The target is a nuclear transport factor 2 family protein from Streptomyces, possibly one domain of it: MKGGGTIAAALLGSLGHLDTTHSLSNPRVTLDGDTAHIEGIMACQHLPREDHSRHVLMTNRYDVDLARQGQVWVIRHLTVDNAWTEGDPSVLAGI

The binder is a minibinder of 65 residues, and this is the starting sequence: PREVELTPEQQAEVSRELSASLHAAWREVRERGGGEPSPEEILDVIEAAVSALMDLVERIAREQQ

Here is the predicted structure of the unmutated complex.
């Protein structure tokens, strides 16, 4: 994985102190036999569970390289790039 | 490598499927009651959701051929 702190925050978006939604837009998919690539824009909205008047909205570019292993696909490389953040980033820290 | 052509309706379907798969996978992790998930568990959730999404993507790709 790449982009340490930002990727960790995105991956932890379903922590117990947050209500989180994920919305993917502009998906593009490439297939090449047993490999694939998906990219898109993920809007990740996080609100403190006890206070929905606060929020942080992270707009992230996702880039995922996949390989088929048996009956499933596994991730070979995942890049998450935070393009925009709106609202209160301290929400992610859990005050 | 071949880009899979997605109509606007298919883009919406792909988006809904990923969101649903992520939601279901996160609910399952929370119901196990193991506390906060590790970074490895988080990655496993994302991988499971994307793997499930690929069933839909492959079906769309087959219909284009």
């Amino acid at each position: 994985m790449k982009g340490g702190g930002t990727i960790a925050a995105a991956l932890l978006g379903s922590l117990g102190h947050l209500d989180t939604t994920h919305s993917l837009s502009n998906p593009r998919v490439t297939l090449d036999g047993d490999t694939a690539h998906i990219e898109g824009i993920m809007a990740c909205q996080h609100l403190p569970r006890e206070d929905h008047s606060r929020h942080v909205l992270m707009t992230n570019r996702y880039d995922v390289d996949l390989a088929r292993q048996g009956q499933v696909w596994v991730i070979r490389h995942l890049t998450v790039d935070n393009a925009w953040t709106e609202g209160d980033p301290s929400v992610l820290a859990g005050i | 490598p071949r880009e899979v052509e997605l109509t606007p309706e298919q883009q919406a379907e792909v988006s809904r499927e990923l969101s649903a798969s992520l939601h279901a996978a996160w609910r399952e992790v929370r119901e196990r009651g193991g506390g906060e998930p590790s970074p490895e568990e988080i990655l496993d959730v994302i991988e499971a959701a994307v793997s499930a999404l690929m069933d839909l993507v492959e079906r769309i790709a087959r219909e284009q051929q």

Every structure and every binding effect described here comes from computation; none has been measured.

Trial 1 makes two replacements in the starting design, E47→D and V57→F, both in the binder's second helix. Together they are predicted to weaken binding, and the current lead stays as it is. Before the change, the side chain of binder E47 hydrogen-bonds to the backbone of target I75 and rests against target V74 and I75. D47 keeps only light contact with target W73 and I75. F57 still lies against target V29 and adds I38, so the loss shows up at position 47 rather than 57. A likely reason is that aspartate has the same charge as glutamate but is shorter, and so reaches less far.

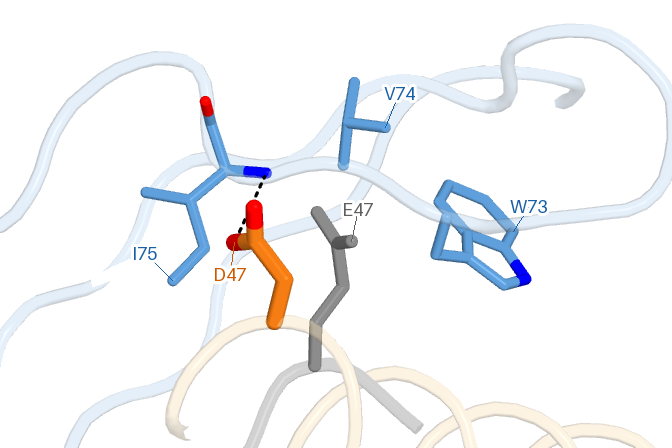
Close-up of E47→D with target W73, V74 and I75; the old side chain is gray, the new one orange and the target's residues blue. These views use one predicted model apiece and draw its polar contacts as dashes; the text goes by what most predictions agree on, which may be fewer bonds.

Trial 2 returns to the starting design and tries V4→T in the first loop with R30→M near the end of helix 1. The pair is predicted to destabilize the complex by a large margin, so neither replacement is kept. In the lead, binder V4 pairs backbone to backbone with target V29 and also rests its side chain there. Binder R30 hydrogen-bonds to the backbone of target L15, although it sits near target R49, which carries the same charge. The model places neither new side chain reliably, so there are no new contacts to compare. One plausible factor is that methionine has neither the charge nor the hydrogen-bonding ability of arginine.

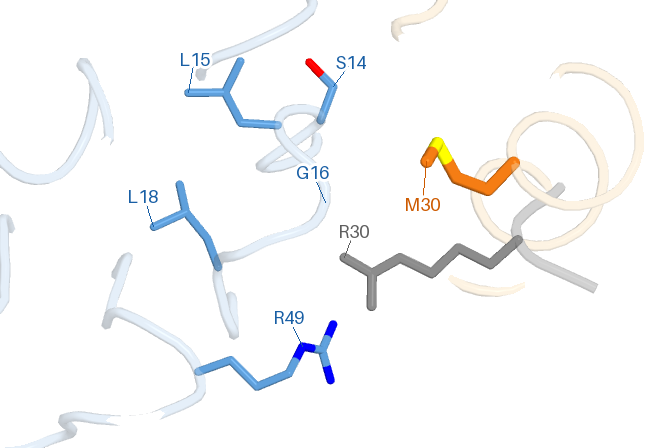
Close-up of R30→M with target S14, L15, G16, L18 and R49.

Trial 3 replaces two leucines on helix 1, L18→I and L22→V. Computed binding goes down sharply, and the lead is unchanged. Yet the contacts hardly move: residue 18 still lies against target L24, and residue 22 still lies against target H22. Nearby, binder W26 shifts from target S14 to target L15. These replacements are conservative, nonpolar for nonpolar, and the contacts do not explain so large a predicted loss.

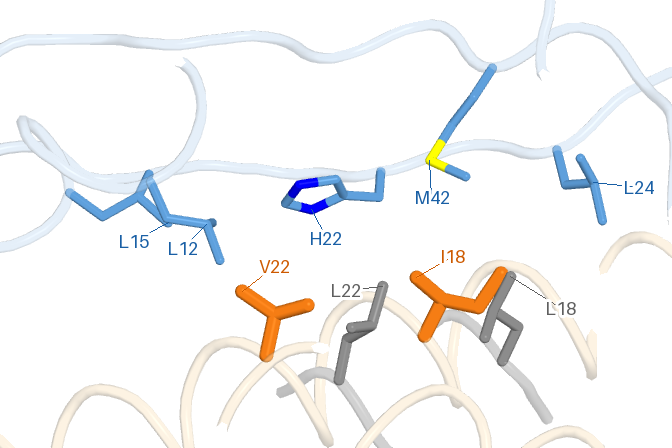
Close-up of L18→I and L22→V with target L12, L15, H22, L24 and M42.

Trial 4 combines L6→D in the first loop with S15→Y on helix 1. It is expected to hurt binding badly, and the lead stands. Binder L6 had been resting on target P27, while the side chain of binder S15 hydrogen-bonded to the backbone of target L24 and lay against that residue. Neither new side chain has a dependable position in the model. Aspartate puts a charge where a nonpolar side chain met proline, and tyrosine is much bulkier than serine; either could contribute, and the trial cannot separate them.

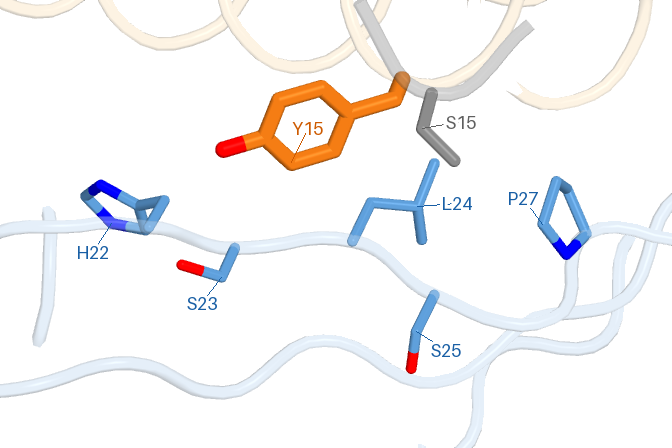
Close-up of S15→Y with target H22, S23, L24, S25 and P27.

Trial 5 pairs P1→S at the binder's first residue with L18→F on helix 1. This time the complex is predicted to be more stable, so both replacements are carried forward into a new current lead. S1 stays against target D32, just as P1 did. F18 keeps the contact with target L24 and reaches target M42 as well. On helix 2, binder V50 now meets target I38 and I75, and binder L53 meets I38. The larger nonpolar surface of phenylalanine probably suits this greasy patch, though the gain belongs to the pair, since neither replacement is tested alone.

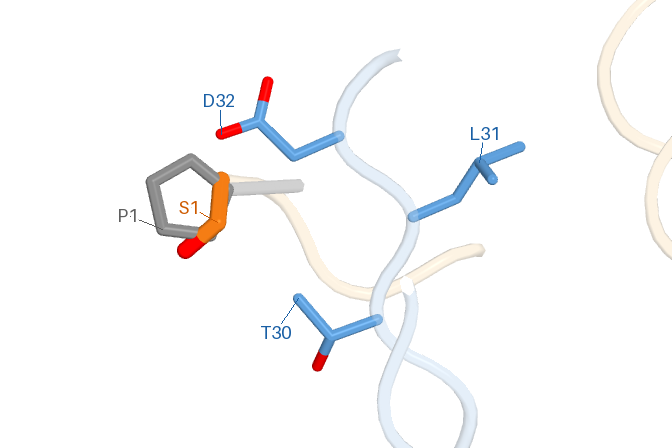
Close-up of P1→S with target T30, L31 and D32.

Trial 6 starts from that new lead and tries V4→W in the first loop with I46→V on helix 2. A large loss of binding is predicted, and the lead is retained. W4 lies against target V29, but the backbone-to-backbone hydrogen bond that V4 made there is gone. Position 46 makes only light contacts either way: isoleucine touches target Y62, I75 and L78, valine touches L11 and I75. Elsewhere, binder S15 no longer rests on target L24, and V50 drops I38 and I75. The bulk of tryptophan may disturb the backbone pairing, but this trial alone cannot assign the blame.

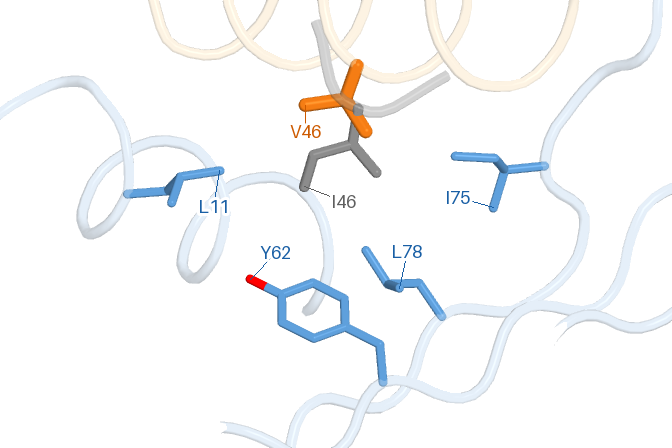
Close-up of I46→V with target L11, Y62, I75 and L78.

Trial 7 tests S15→D on helix 1 and I42→M at the start of helix 2. Computed binding is essentially unchanged, so the lead remains. D15 does what S15 did, hydrogen-bonding to the backbone of target L24 and resting against it. Binder M42, by contrast, has no lasting contact with the target, where I42 had touched A8, A9 and L12. There are offsetting shifts: binder V4 and M54 each gain target L31, and binder H23 gains a hydrogen bond to target H22, while L53 loses I38. Aspartate is small and polar like serine, which may be why it is tolerated.

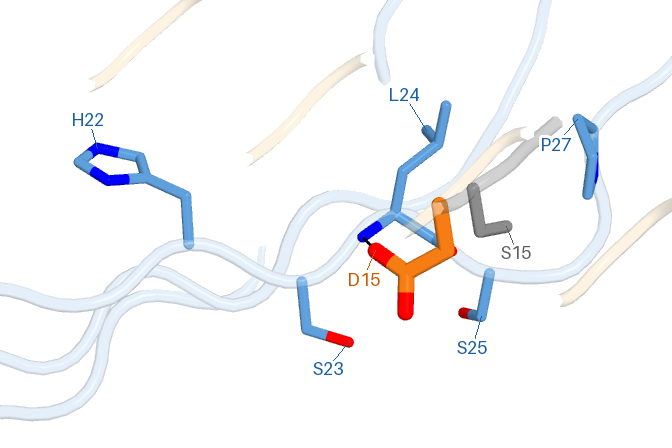
Close-up of S15→D with target H22, S23, L24, S25 and P27.

Trial 8 replaces R2→H in the first loop and S51→M on helix 2. Together they are predicted to weaken binding greatly, and the lead does not change. H2 holds the backbone pairing with target L31 and even adds a side-chain hydrogen bond to that residue's backbone. At position 51 the picture is poorer: serine's hydrogen bond to the backbone of target W73 disappears, and M51 rests on target I75 instead. Binder E47 also loses its hydrogen bond to the backbone of I75. Methionine's inability to replace serine's hydrogen bond is a reasonable suspect, given that the contacts at position 2 survive.

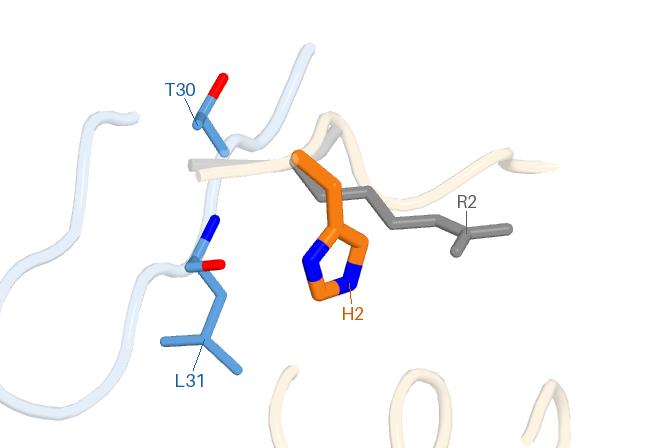
Close-up of R2→H with target T30 and L31.

Trial 9 brings S1→K at the first residue and M54→F on helix 2. The result is a predicted loss, and the lead holds. Contacts suggest the opposite. K1 leaves its packing against target D32 for T30, with its own backbone now hydrogen-bonding to D32. F54 keeps all of methionine's neighbors, target V29, A36, I38, L66 and W73, and adds L31 and H37. Only binder V50 gives something up, its contact with I38. The contact list does not account for this outcome, a reminder that more contacts need not mean better predicted binding.

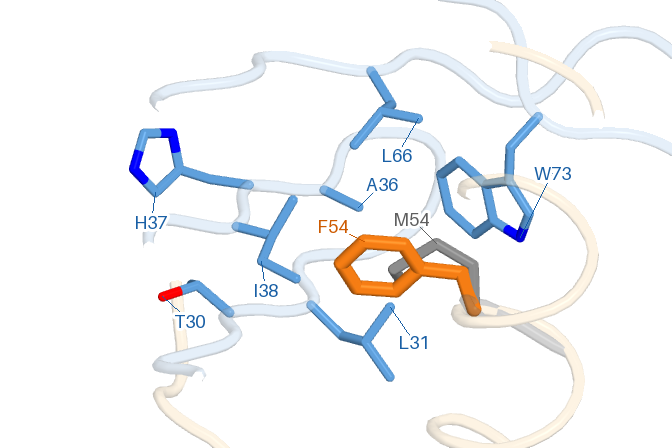
Close-up of M54→F with target T30, L31, A36, H37, I38, L66 and W73.

Trial 10 makes two mild replacements on helix 2, E40→D and I46→V. Neither a gain nor a loss of note is predicted, and the lead stays put. Position 40 has no lasting contact with the target before or after. V46 grazes only target I75, where I46 also brushed Y62 and L78, and binder I42 loses A8 and A9. The comparison with trial 6 is useful: the same I46→V, in the same lead, came with a large loss when V4→W was beside it. That points to W4 as the likelier source of the earlier loss.

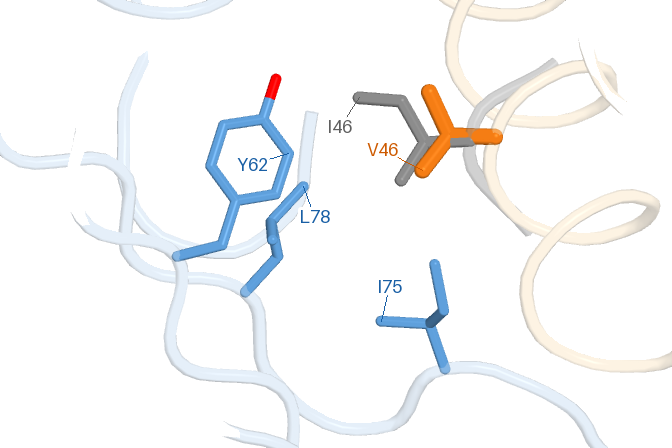
Close-up of I46→V with target Y62, I75 and L78.

Trial 11 keeps E40→D from the previous test and adds L53→Y, also on helix 2. The complex is predicted to be less stable, and the lead survives. Y53 still meets target I38 and extends to L24 and P27. In exchange, binder V14 loses P27, I42 loses L12 and V50 loses I38. Because E40→D was part of a neutral pair in trial 10, suspicion falls on the tyrosine. Its larger, more polar side chain may fit this nonpolar neighborhood less well than leucine.

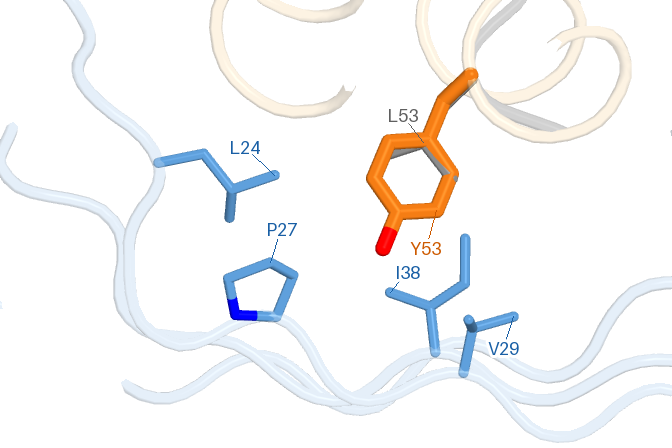
Close-up of L53→Y with target L24, P27, V29 and I38.

Trial 12 introduces two asparagines, H23→N on helix 1 and S51→N on helix 2. Computed binding goes up, and both replacements become part of the new current lead. H23 had no lasting target contact; N23 rests against target T21 and H22 and hydrogen-bonds to H22, including its backbone. N51 preserves what S51 had, a hydrogen bond to the backbone of target W73 and packing against that residue. Binder S19 and R30 also gain hydrogen bonds, to the backbones of target L24 and L18. Asparagine's polar side chain suits hydrogen bonding at both sites, although the two are not separated.

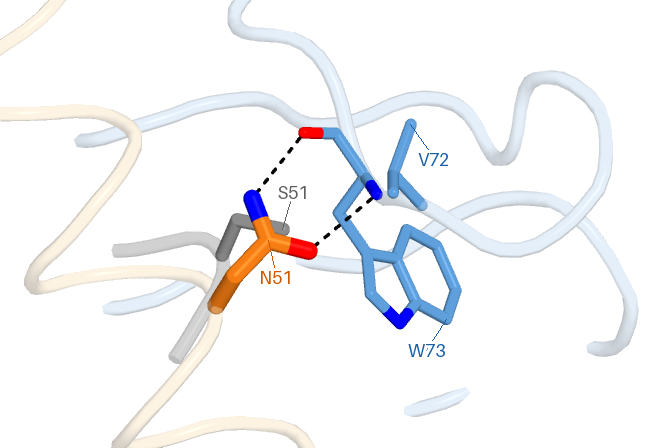
Close-up of S51→N with target V72 and W73.

Trial 13 works from this lead with R30→K on helix 1 and L53→A on helix 2. No real change in binding is predicted, so the lead is kept. K30 hydrogen-bonds to the backbone of target L15, where R30 had used that of L18. A53 loses the contact with target I38, and binder V50 loses it too. Lysine retains the positive charge and can still hydrogen-bond, which may explain why it substitutes well.

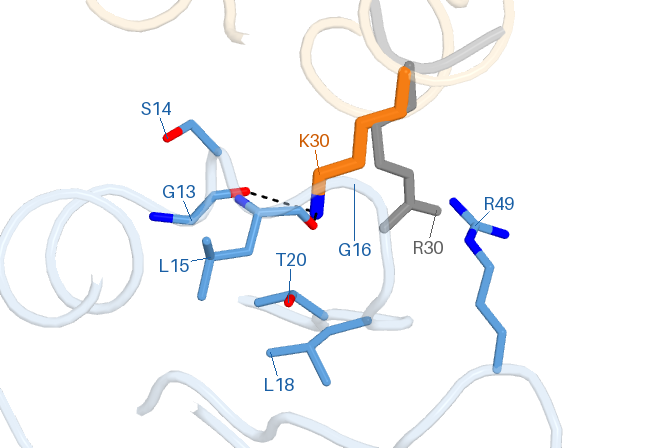
Close-up of R30→K with target G13, S14, L15, G16, L18, T20 and R49.

Trial 14 repeats R30→K, now with A61→E near the end of helix 2. Once more the prediction is a near tie, and the lead is not replaced. K30 hydrogen-bonds to the backbones of target G13, L15 and L18 and lies against S14 and G16. Position 61 only skims target L31 with either residue. Binder E58 loses its hydrogen bond to target W73, while V4 gains contact with V29. The richer contacts of K30 bring no predicted benefit, and the reason is not evident.

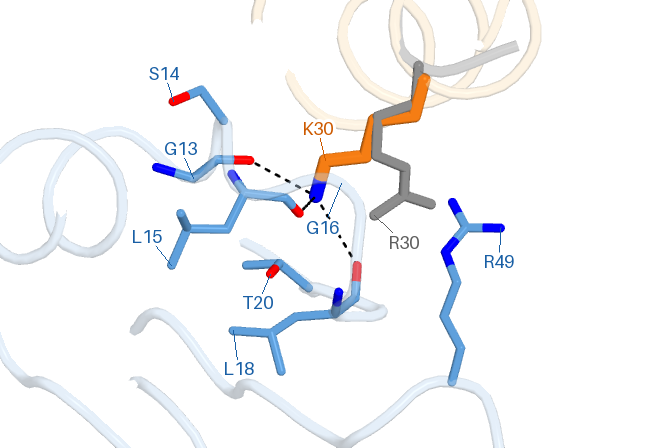
Close-up of R30→K, here tested beside A61→E, with target G13, S14, L15, G16, L18, T20 and R49.

Trial 15 tries L22→G on helix 1 and L43→R on helix 2. The pair is expected to hurt binding, and the lead is unaltered. G22 no longer touches target H22, and the neighboring N23 and W26 lose that histidine as well. R43 gives up target I7 but finds M1 and a hydrogen bond to the backbone of I75. Glycine has no side chain to offer, which fits the losses around H22, but the share due to R43 is unknown.

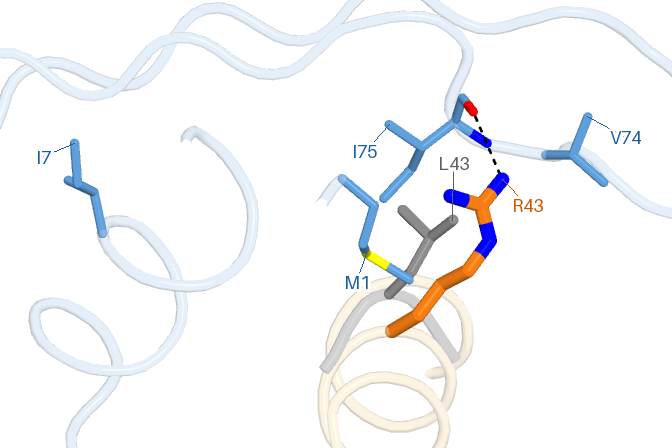
Close-up of L43→R with target M1, I7, V74 and I75.

Trial 16 joins S19→T on helix 1 to E47→Y on helix 2. A large drop in binding is predicted, and the lead persists. Both sites look intact: T19 still hydrogen-bonds to the backbone of target L24, and Y47 still hydrogen-bonds to the backbone of I75 and lies against V74 and I75. What goes missing is the contact of binder N23 and W26 with target H22. That may contribute, but the contacts do not clearly explain a loss of this size.

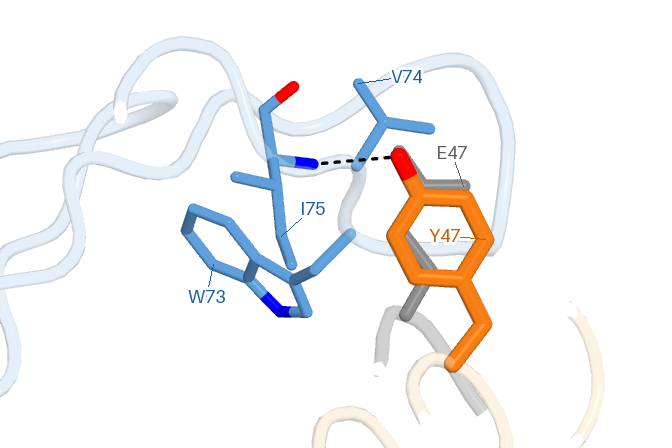
Close-up of E47→Y with target W73, V74 and I75.

Trial 17 replaces E47→V and N51→S, two sites on the same helix. The complex is predicted to be far less stable, and the lead is again retained. V47 merely brushes target W73, without glutamate's hydrogen bond to the backbone of I75. S51 has only faint contact with target V72 and W73, and its hydrogen bond is absent. Binder M54 also loses V29 and I38. Valine's side chain cannot hydrogen-bond, a probable part of the loss, though S51 changed alongside it.

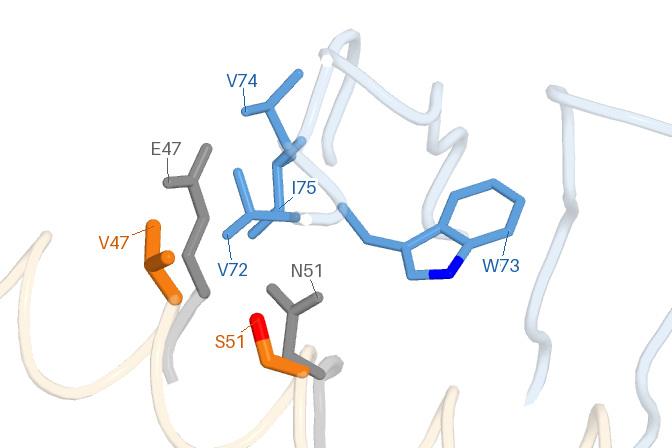
Close-up of E47→V and N51→S with target V72, W73, V74 and I75.

The best design overall is therefore the lead from trial 12, which carries P1→S, L18→F, H23→N and S51→N and is predicted to bind far more strongly than the start: SREVELTPEQQAEVSREFSASLNAAWREVRERGGGEPSPEEILDVIEAAVNALMDLVERIAREQQ

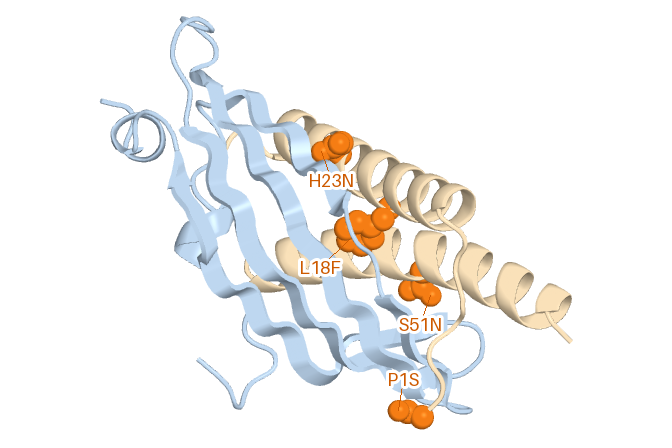
The whole final complex, with the target pale blue, the binder pale orange and the side chains that differ from the start shown as orange spheres.

What does this target want from a binder? The predictions favor a nonpolar core edged with well-placed polar groups. On helix 1, position 18 favors a large nonpolar side chain: phenylalanine, in an improving pair, meets target L24 and M42. Position 22 appears to want its leucine against target H22, since valine and glycine both sat in losing pairs. Next to it, asparagine at 23 adds hydrogen bonds to H22. Position 15 favors something small and polar that can bond to the backbone of L24; serine and aspartate serve, while tyrosine came with a large loss. Position 30 accepts arginine or lysine, and methionine is a risk.

On helix 2, glutamate at 47 is the safest choice. Aspartate, tyrosine and valine all appeared in losing pairs, and tyrosine kept the contacts, so contacts alone are not a sufficient guide. Position 51 favors asparagine or serine bonding to the backbone of target W73, and methionine is best avoided. M54 sits in a nonpolar pocket of V29, A36, I38, L66 and W73, and phenylalanine there brought no predicted gain. Position 53 is more forgiving of a smaller side chain than of tyrosine, and position 46 tolerates valine.

In the first loop, valine at 4 keeps the backbone pairing with target V29; threonine and tryptophan both came with large losses. Binder E3 and E58 form salt bridges with target R28 and R68, which makes them sensible to keep, though neither was tested. Most of these lessons rest on paired replacements, so single replacements would be the natural way to sharpen them.